# Designing a nanobody against a DUF6916 family protein

The target is a DUF6916 family protein from Sphingorhabdus sp.

Target sequence: MSDSEIPFRPMLLEEFTPLLGRVFSADCEPKAAEISLVEAYPLRENAYANRPPFMLIFHSSPEVFLVEGVYVLRCANWGPDRIAIAPIMAPANGMPGQYYQAVFS

Starting nanobody, numbered sequentially along the chain: DVQLVESGGGSVQAGGSLRLSCAASGRTVSTYVVAWFRQAPGKEREFVVAILVSLGSTSYADSVKGRFTISVDNAKDTVYLQMNSLKPEDTAVYYCAASRAAIVTSGEYEYWGLGTQVTVSS

A model of the two together, with the target as the first chain:
């Protein structure tokens, strides 16, 4: 067992707000990819939430594509930790490149 | 693992068209970034186009924008490159490549086909 031994853990929005604008490294083959945290915001609570739900939005330069999946992410002293991300459509006034979401609910 | 087999190469006069196919086996193409690269004799391999199959997002090299179109038939696990308005400088071996993540213009993809020759005569 290697990278798959990093356990999932509960996370809070407050871990990520200090990291806004920072570059995360995503472990993947053949080479780690870079994505930047560009938005981090709370979502509406629901009856099942044991924690406040939140959304992270990541952005990559146009030359970086990631498929939907669980990635080990690292940023400065944060991580390594497992986060599920999925590619999403760029916003109308977005930067050139690819956008990804991670939903915590 | 995925295996990639290119086909559809050949010779054509300038201004003509060709369609290349990249057939994938082993895993579905919808779980990959798929790209085309090309290499002319004596030159470095160069990026042509990539698609994030699940979302349909594409990135084209400037030299082929408006002339080349990438598409996918998920039922056949096949990616196509429609090449129109071909020029002699498009002459190259064309390679299909696939990865779960990519710096799309980099030649660092997990899986590669063996290539198909495209020759465009003046």
């Amino acid at each position: 067992m290697s990278d798959s031994e990093i356990p999932f853990r509960p996370m809070l929005l407050e871990e990520f707000t200090p990291l806004l604008g920072r570059v995360f490294s995503a472990d993947c083959e053949p080479k780690a990819a870079e994505i930047s945290l560009v938005e981090a915001y709370p979502l509406r609570e629901n009856a099942y939430a044991n924690r406040p739900p939140f959304m992270l939005i990541f952005h990559s330069s146009p030359e970086v594509f990631l498929v939907e999946g669980v990635y080990v992410l690292r940023c400065a002293n944060w991580g390594p930790d497992r986060i599920a991300i999925a590619p999403i459509m760029a916003p109308a006034n977005g930067m050139p490149g690819q956008y990804y979401q991670a939903v915590f609910s | 693992d995925v295996q990639l087999v290119e086909s559809g190469g050949g010779s054509v006069q300038a201004g003509g068209s060709l369609r290349l196919s990249c057939a994938a086996s082993g895993r579905t193409v919808s779980t990959y970034v798929v790209a085309w690269f090309r290499q002319a004799p004596g030159k470095e391999r160069e990026f042509v186009v990539a698609i994030l199959v699940s979302l349909g997002s594409t990135s084209y090299a400037d030299s082929v924008k408006g002339r080349f179109t990438i598409s996918v038939d998920n039922a056949k696990d096949t990616v196509y490159l429609q090449m129109n308005s071909l020029k002699p400088e498009d002459t190259a071996v064309y390679y299909c490549a696939a990865s779960r993540a990519a710096i799309v213009t980099s030649g660092e993809y997990e899986y590669w086909g063996l290539g198909t020759q495209v020759t465009v005569s003046s």

All structures and outcomes here are computed predictions, and none has been tested experimentally.

## Design 1: p.Tyr109Val

The starting nanobody is the first baseline, meaning the best design so far. Its Tyr109, in CDR3, grazes target Pro30. What does a smaller valine do here?

Result: The modelled interface deteriorates, and no reliable binding pose emerges. So light a contact hardly explains this; the aromatic ring may instead support CDR3.

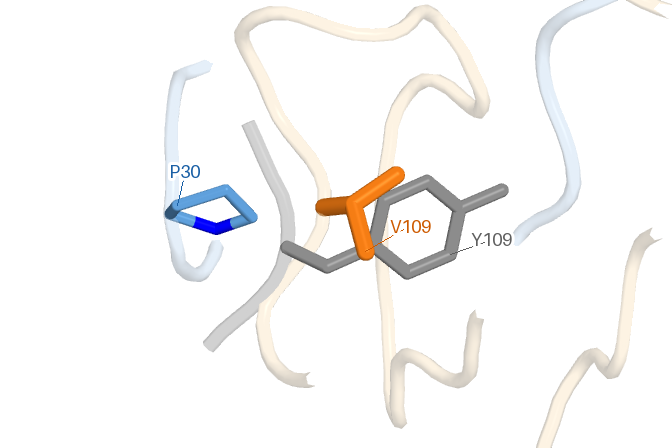
Close-up of p.Tyr109Val with target Pro30, showing the old side chain in gray, the new one in orange and the target in blue. In every panel, a dashed line is a polar contact in that particular model; the text follows the consensus of the predictions, so the two can differ.

## Design 2: p.Ser99Asn

Binder Ser99, in CDR3, lightly touches target Glu29 and Pro30. How does the larger asparagine fare?

Result: The predicted effect is negative, with the nanobody's placement left uncertain. The amide may crowd the base of the loop.

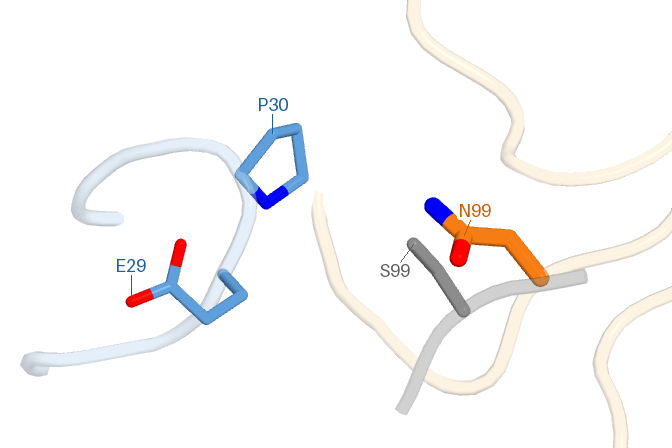
Close-up of p.Ser99Asn with target Glu29 and Pro30.

## Design 3: p.Thr31Arg

Binder Thr31, in CDR1, brushes target Val67. What happens with a long, positively charged arginine?

Result: The mutation is predicted to stabilize the complex and joins the baseline. The contacts do not show why. Arg31 still only brushes Val67, while binder Ile103 stops packing against target Glu63 and binder Glu108 loses its salt bridge to target Lys31.

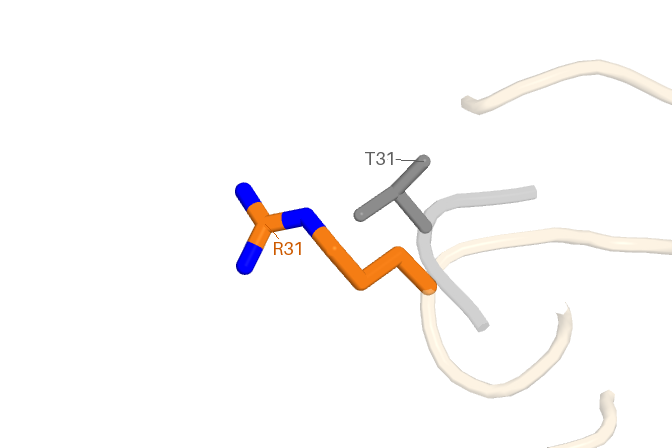
Close-up of p.Thr31Arg, with no target residue near enough to be drawn.

## Design 4: p.Thr58Val

Binder Thr58, in CDR2, sits at the edge of target Phe65. Valine keeps its shape but trades the hydroxyl for a methyl. Does that matter?

Result: The modelled interface deteriorates. Val58 touches Phe65 just as faintly, so the contacts offer no explanation. The hydroxyl may serve the nanobody's own structure.

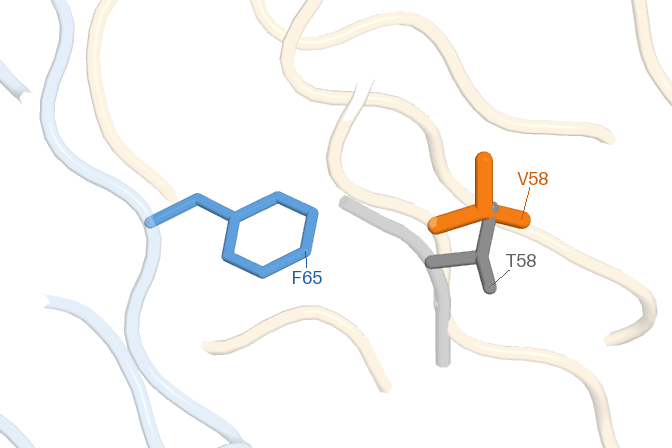
Close-up of p.Thr58Val with target Phe65.

## Design 5: p.Arg31Asn/p.Ser59Asn

Binder Arg31 grazes target Val67, and binder Ser59, in CDR2, grazes target Phe65. What do two asparagines bring?

Result: The predicted effect is positive, and both mutations enter the baseline. Asn31 stays in light contact with Val67, Asn59 hydrogen-bonds to the backbone of target Pro62, and binder Ala50 now packs against Phe65. Asparagine's longer reach plausibly allows the new bond, but neither mutation can be credited alone.

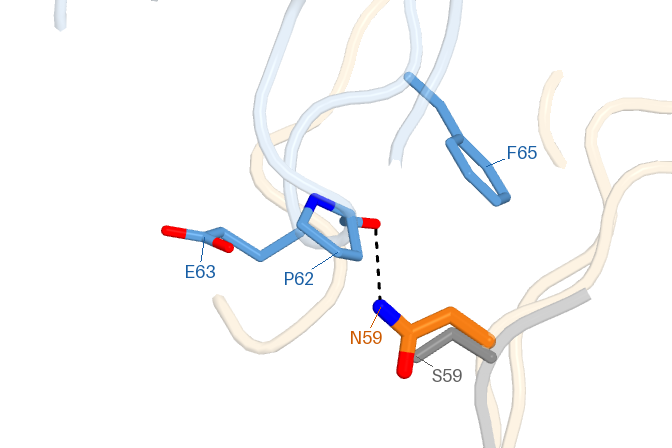
Close-up of p.Ser59Asn with target Pro62, Glu63 and Phe65.

## Design 6: p.Ser57Pro

Binder Ser57, in CDR2, makes only glancing contact with target Phe65. How does a rigid proline compare?

Result: The modelled interface is about as good as before, and the baseline stands. Pro57 skims target Phe65 and Gln98, suggesting that the backbone accommodates the ring without profiting from it.

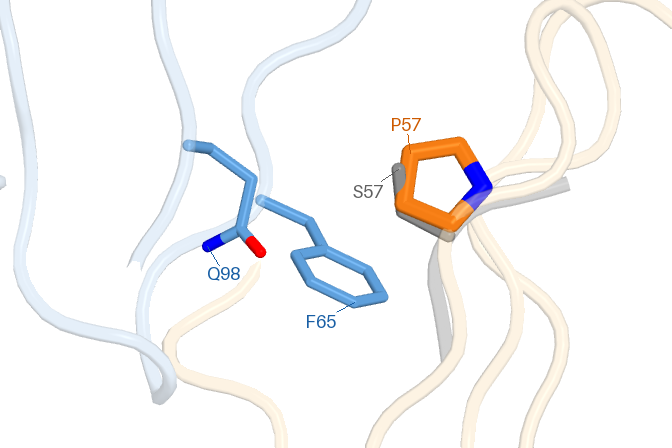
Close-up of p.Ser57Pro with target Phe65 and Gln98.

## Design 7: p.Asn59Lys/p.Ser99Gly

Binder Asn59 hydrogen-bonds to the backbone of target Pro62, while binder Ser99 now brushes target Val67. What follows from lysine and glycine, respectively?

Result: The pair is predicted to destabilize the complex greatly. Lys59 loses the bond and only skims target Pro62, Glu63 and Phe65. Gly99 still brushes Val67, but binder Ala101 no longer packs against target Cys28. The missing bond, a looser CDR3 or both could be responsible.

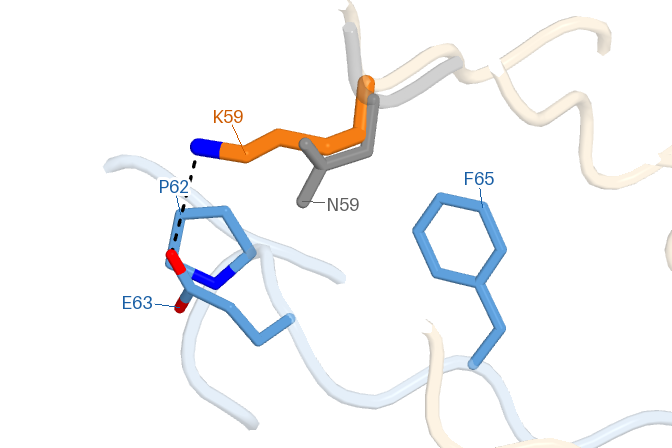
Close-up of p.Asn59Lys with target Pro62, Glu63 and Phe65.

## Design 8: p.Ser99Gly/p.Ser106Arg

In the binder's CDR3, Ser99 lies at the margin of target Val67 and Ser106 at that of target Pro30. What if the first loses its side chain and the second becomes arginine?

Result: The modelled interface deteriorates sharply, leaving no dependable pose. Glycine also appears in Design 7, which makes it a suspect, but the bulky arginine could contribute too.

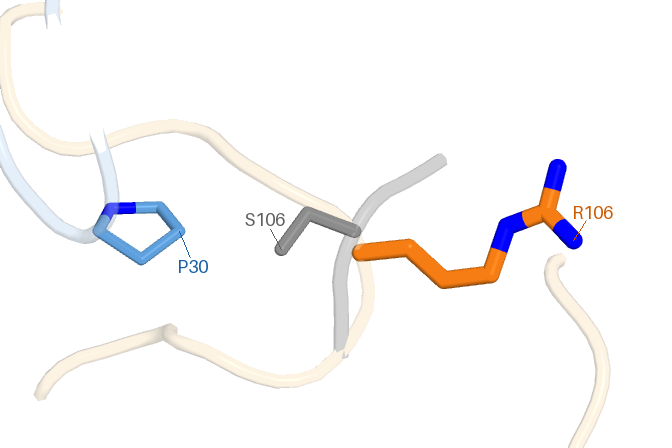
Close-up of p.Ser106Arg with target Pro30, the variant overlaid on the baseline's pose.

## Design 9: p.Leu52Val

Binder Leu52, in CDR2, packs against target Phe65, Val67 and Pro87. Valine is also hydrophobic, but one carbon shorter. How does it do?

Result: The predicted effect is strongly negative, and the nanobody cannot be placed with confidence. Leucine's reach is probably needed to span this nonpolar patch.

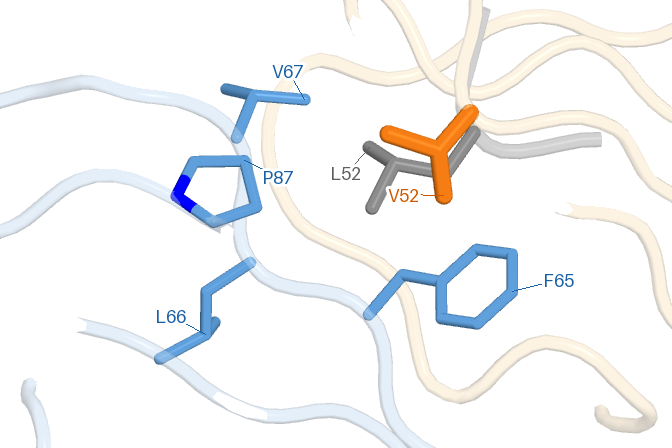
Close-up of p.Leu52Val with target Phe65, Leu66, Val67 and Pro87.

## Design 10: p.Leu55Ile

Binder Leu55, in CDR2, rests on target Pro87, Ile88 and Met89. What changes when isoleucine moves the branch nearer the backbone?

Result: The modelled interface improves, and Ile55 is carried forward. It keeps the same partners, while binder Leu52 gains packing against target Gln98. Binder Ser57 now packs against target Phe65 and hydrogen-bonds to Gln98. The altered shape seems to seat CDR2 more snugly.

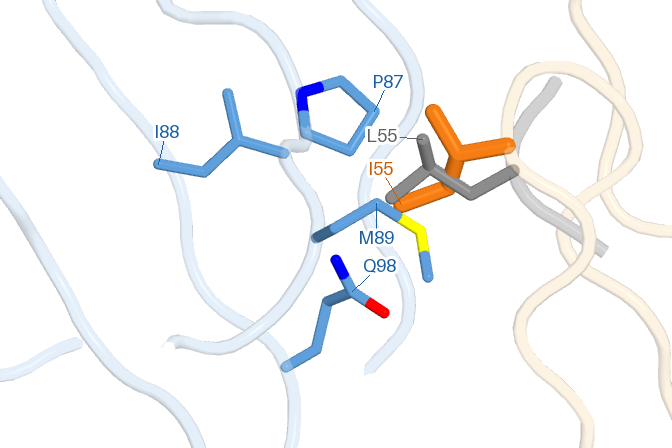
Close-up of p.Leu55Ile with target Pro87, Ile88, Met89 and Gln98.

## Design 11: p.Ile55Leu/p.Val104Lys

Binder Ile55 covers target Pro87, Ile88 and Met89. Binder Val104, in CDR3, packs against target Glu63 and Phe65 and shares a backbone hydrogen bond with Glu63. What comes of restoring leucine and introducing lysine?

Result: These mutations are predicted to destabilize the complex severely, and no credible pose remains. Leucine alone would simply recreate Design 5, which has a defined pose, so the collapse points to Lys104. Despite the acidic Glu63 nearby, a long, charged chain probably fits poorly against Phe65.

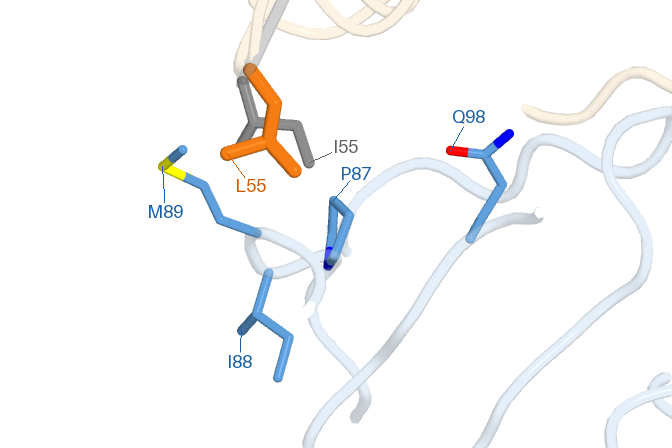
Close-up of p.Ile55Leu with target Pro87, Ile88, Met89 and Gln98.

## Design 12: p.Ser57Ala

Binder Ser57 packs against target Phe65 and hydrogen-bonds to target Gln98. What is the effect of removing its hydroxyl?

Result: The predicted effect is roughly neutral, so serine stays. Ala57 merely grazes both residues, and binder Leu52 loses its packing against Gln98. These contacts apparently add little.

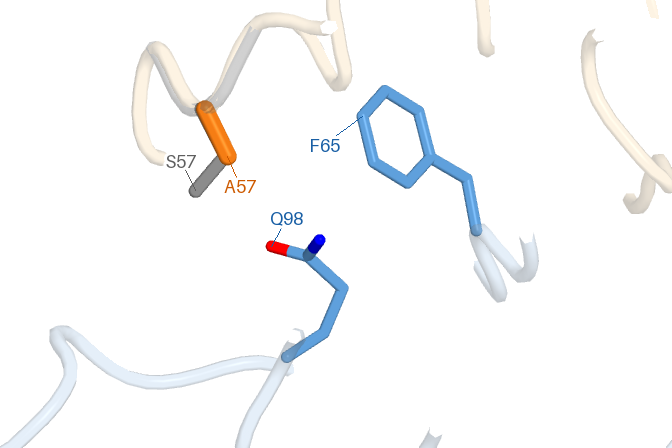
Close-up of p.Ser57Ala with target Phe65 and Gln98.

## Design 13: p.Ala50Trp/p.Ser99Thr

Binder Ala50, in CDR2, packs against target Phe65, and binder Ser99 brushes target Val67. How does the complex respond when both grow?

Result: The modelled interface deteriorates badly, with no trustworthy pose. Tryptophan may be too big for the space beside Phe65, although its effect cannot be separated from threonine's.

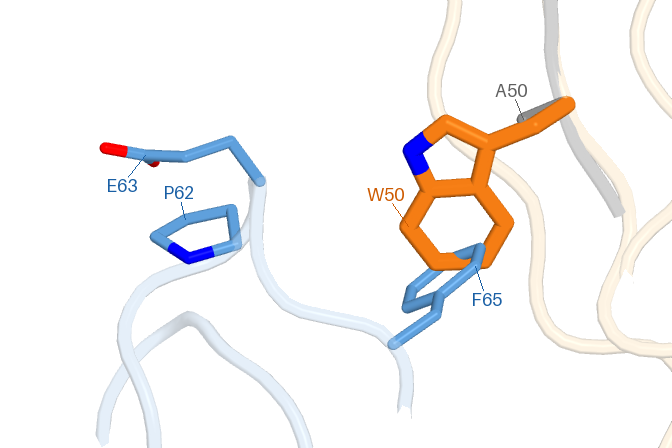
Close-up of p.Ala50Trp with target Pro62, Glu63 and Phe65, the variant overlaid on the baseline's pose.

## Design 14: p.Ala50Val

Here binder Ala50, lying against target Phe65, is the only residue mutated. What do two extra carbons do?

Result: The predicted effect is markedly negative. Val50 still packs against Phe65, but binder Ser57 loses that packing and its bond to target Gln98, and binder Leu52 loses its packing against Gln98. Design 12 sheds those contacts harmlessly, so the likelier cause is crowding that shifts CDR2.

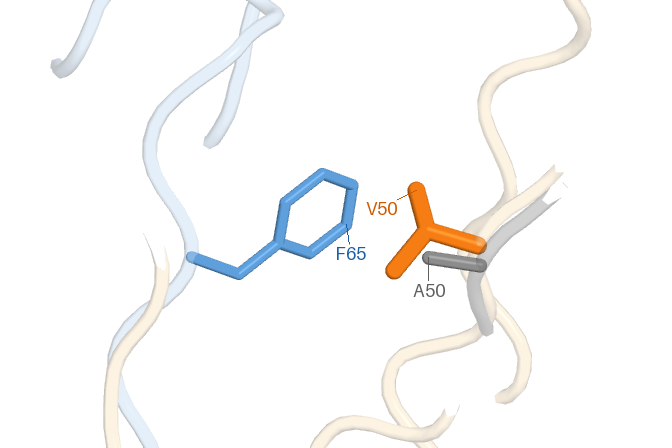
Close-up of p.Ala50Val with target Phe65.

## Design 15: p.Ile55Met/p.Thr58Asp

Binder Ile55 sits on target Pro87, Ile88 and Met89, and binder Thr58 skims target Phe65. How do a flexible methionine and an acidic aspartate perform?

Result: Together they are predicted to destabilize the complex. Both positions keep their contacts, but binder Leu52 no longer packs against target Gln98. Binder Asn31 also loses two interactions it makes in the current baseline: packing against target Val67 and a hydrogen bond to the backbone of target Glu68. Either mutation might be tilting the nanobody.

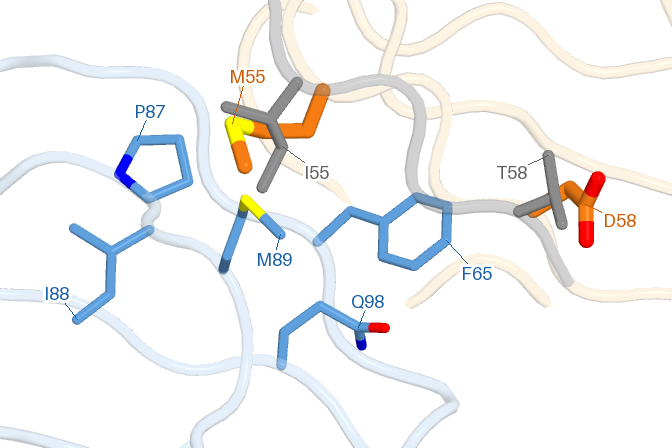
Close-up of p.Ile55Met/p.Thr58Asp with target Phe65, Pro87, Ile88, Met89 and Gln98.

## Design 16: p.Ile51Val

Binder Ile51, in CDR2, has only marginal contact with target Phe65. Does trimming one carbon make a difference?

Result: The modelled interface is essentially unchanged, and the baseline keeps isoleucine. Val51 is equally marginal, probably because this side chain points mostly into the nanobody.

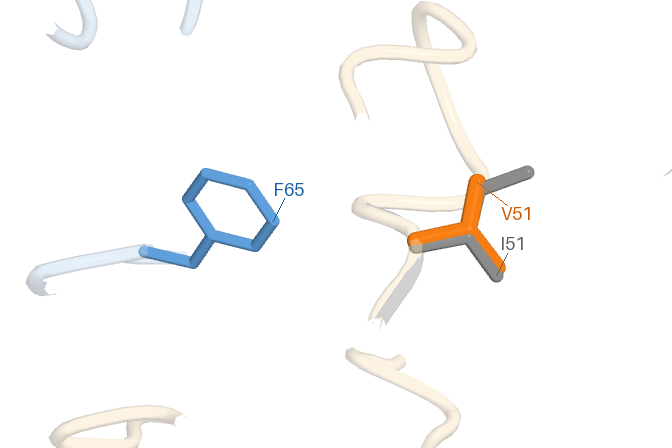
Close-up of p.Ile51Val with target Phe65.

## Design 17: p.Arg100Ile

Binder Arg100, in CDR3, packs against target Val67, and their backbones share a hydrogen bond. How does isoleucine fare beside this nonpolar partner?

Result: The predicted effect is negative. Ile100 only grazes Val67, and the backbone bond disappears. Binder Asn31 loses its hold on target Val67 and Glu68, as does binder Leu52 on target Gln98. Branching close to the backbone may push the two chains out of alignment.

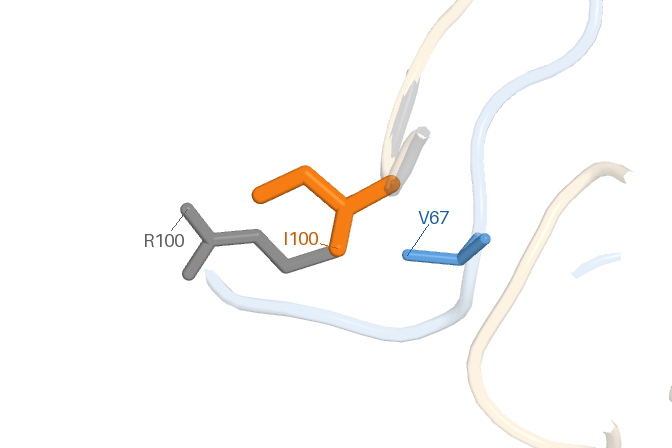
Close-up of p.Arg100Ile with target Val67.

## Design 18: p.Val33Thr

Binder Val33, in CDR1, packs against target Phe65. Threonine has a similar shape but carries a hydroxyl. What does the swap do?

Result: It is predicted to destabilize the complex substantially, and the binding pose becomes uncertain. Burying a polar group against the aromatic ring is probably costly.

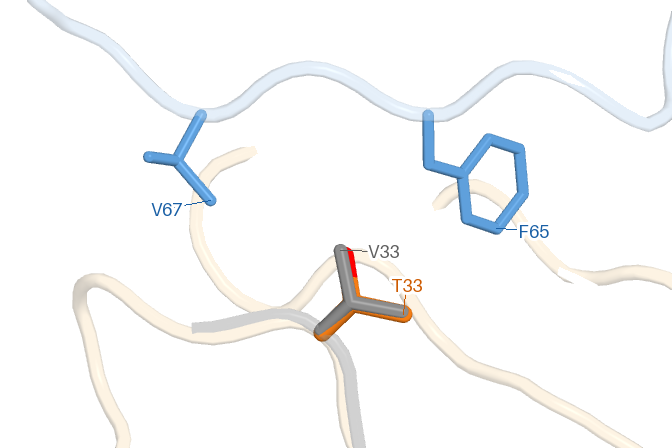
Close-up of p.Val33Thr with target Phe65 and Val67, the variant overlaid on the baseline's pose.

## Design 19: p.Ile103Lys

Binder Ile103, in CDR3, now packs against target Lys31. What happens when it too becomes lysine?

Result: The modelled interface deteriorates. Lys103 leaves Lys31 and only brushes target Glu63, while binder Asn31 loses its packing against target Val67 and its bond to target Glu68. Lost nonpolar contact and repulsion between the lysines are plausible causes.

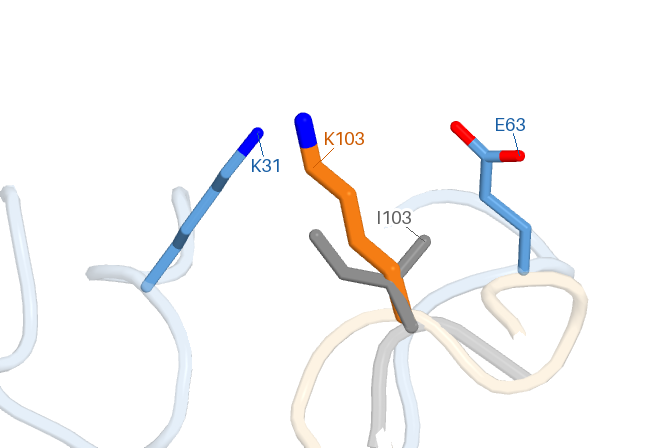
Close-up of p.Ile103Lys with target Lys31 and Glu63.

## The best design

Design 10, carrying p.Thr31Asn/p.Leu55Ile/p.Ser59Asn, is the best overall. Its modelled interface is confidently predicted and greatly improved over the start.

Final sequence: DVQLVESGGGSVQAGGSLRLSCAASGRTVSNYVVAWFRQAPGKEREFVVAILVSIGSTNYADSVKGRFTISVDNAKDTVYLQMNSLKPEDTAVYYCAASRAAIVTSGEYEYWGLGTQVTVSS

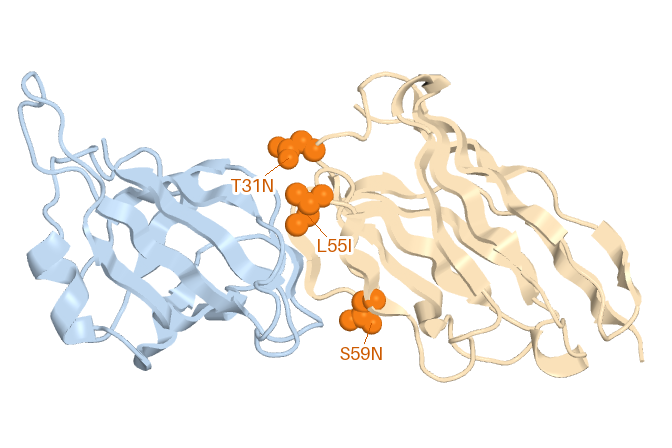
The whole final complex, with the target in pale blue, the binder in pale orange and side chains that differ from the start as orange spheres.

## What this target wants from a binder

The predictions favor a close nonpolar fit around Phe65, on a target strand. On the binder, that means hydrophobic Val33 and Val104, a small Ala50, and Leu52 reaching across to target Val67 and Pro87. Against target Pro87, Ile88 and Met89, isoleucine is preferred to leucine at binder position 55.

The modelled complex also relies on the target's backbone. Binder Arg100, Ala102 and Val104 form backbone hydrogen bonds with target Val67, Phe65 and Glu63, respectively. Binder Asn31 and Asn59, introduced together, add bonds to the backbones of target Glu68 and Pro62. Alongside, binder Ala101, Ile103 and Glu108 pack against target Cys28, Lys31 and Pro30, respectively.

On the binder, the predictions argue against more bulk at 50, a shorter chain at 52, a hydroxyl at 33, isoleucine at 100 and lysine at 103 or 104. They also favor keeping Thr58, Ser99 and Tyr109, despite their slight contact with the target. The room for variation lies at 51, which accepts valine, and 57, which accepts alanine or proline, though none of these brings a predicted gain.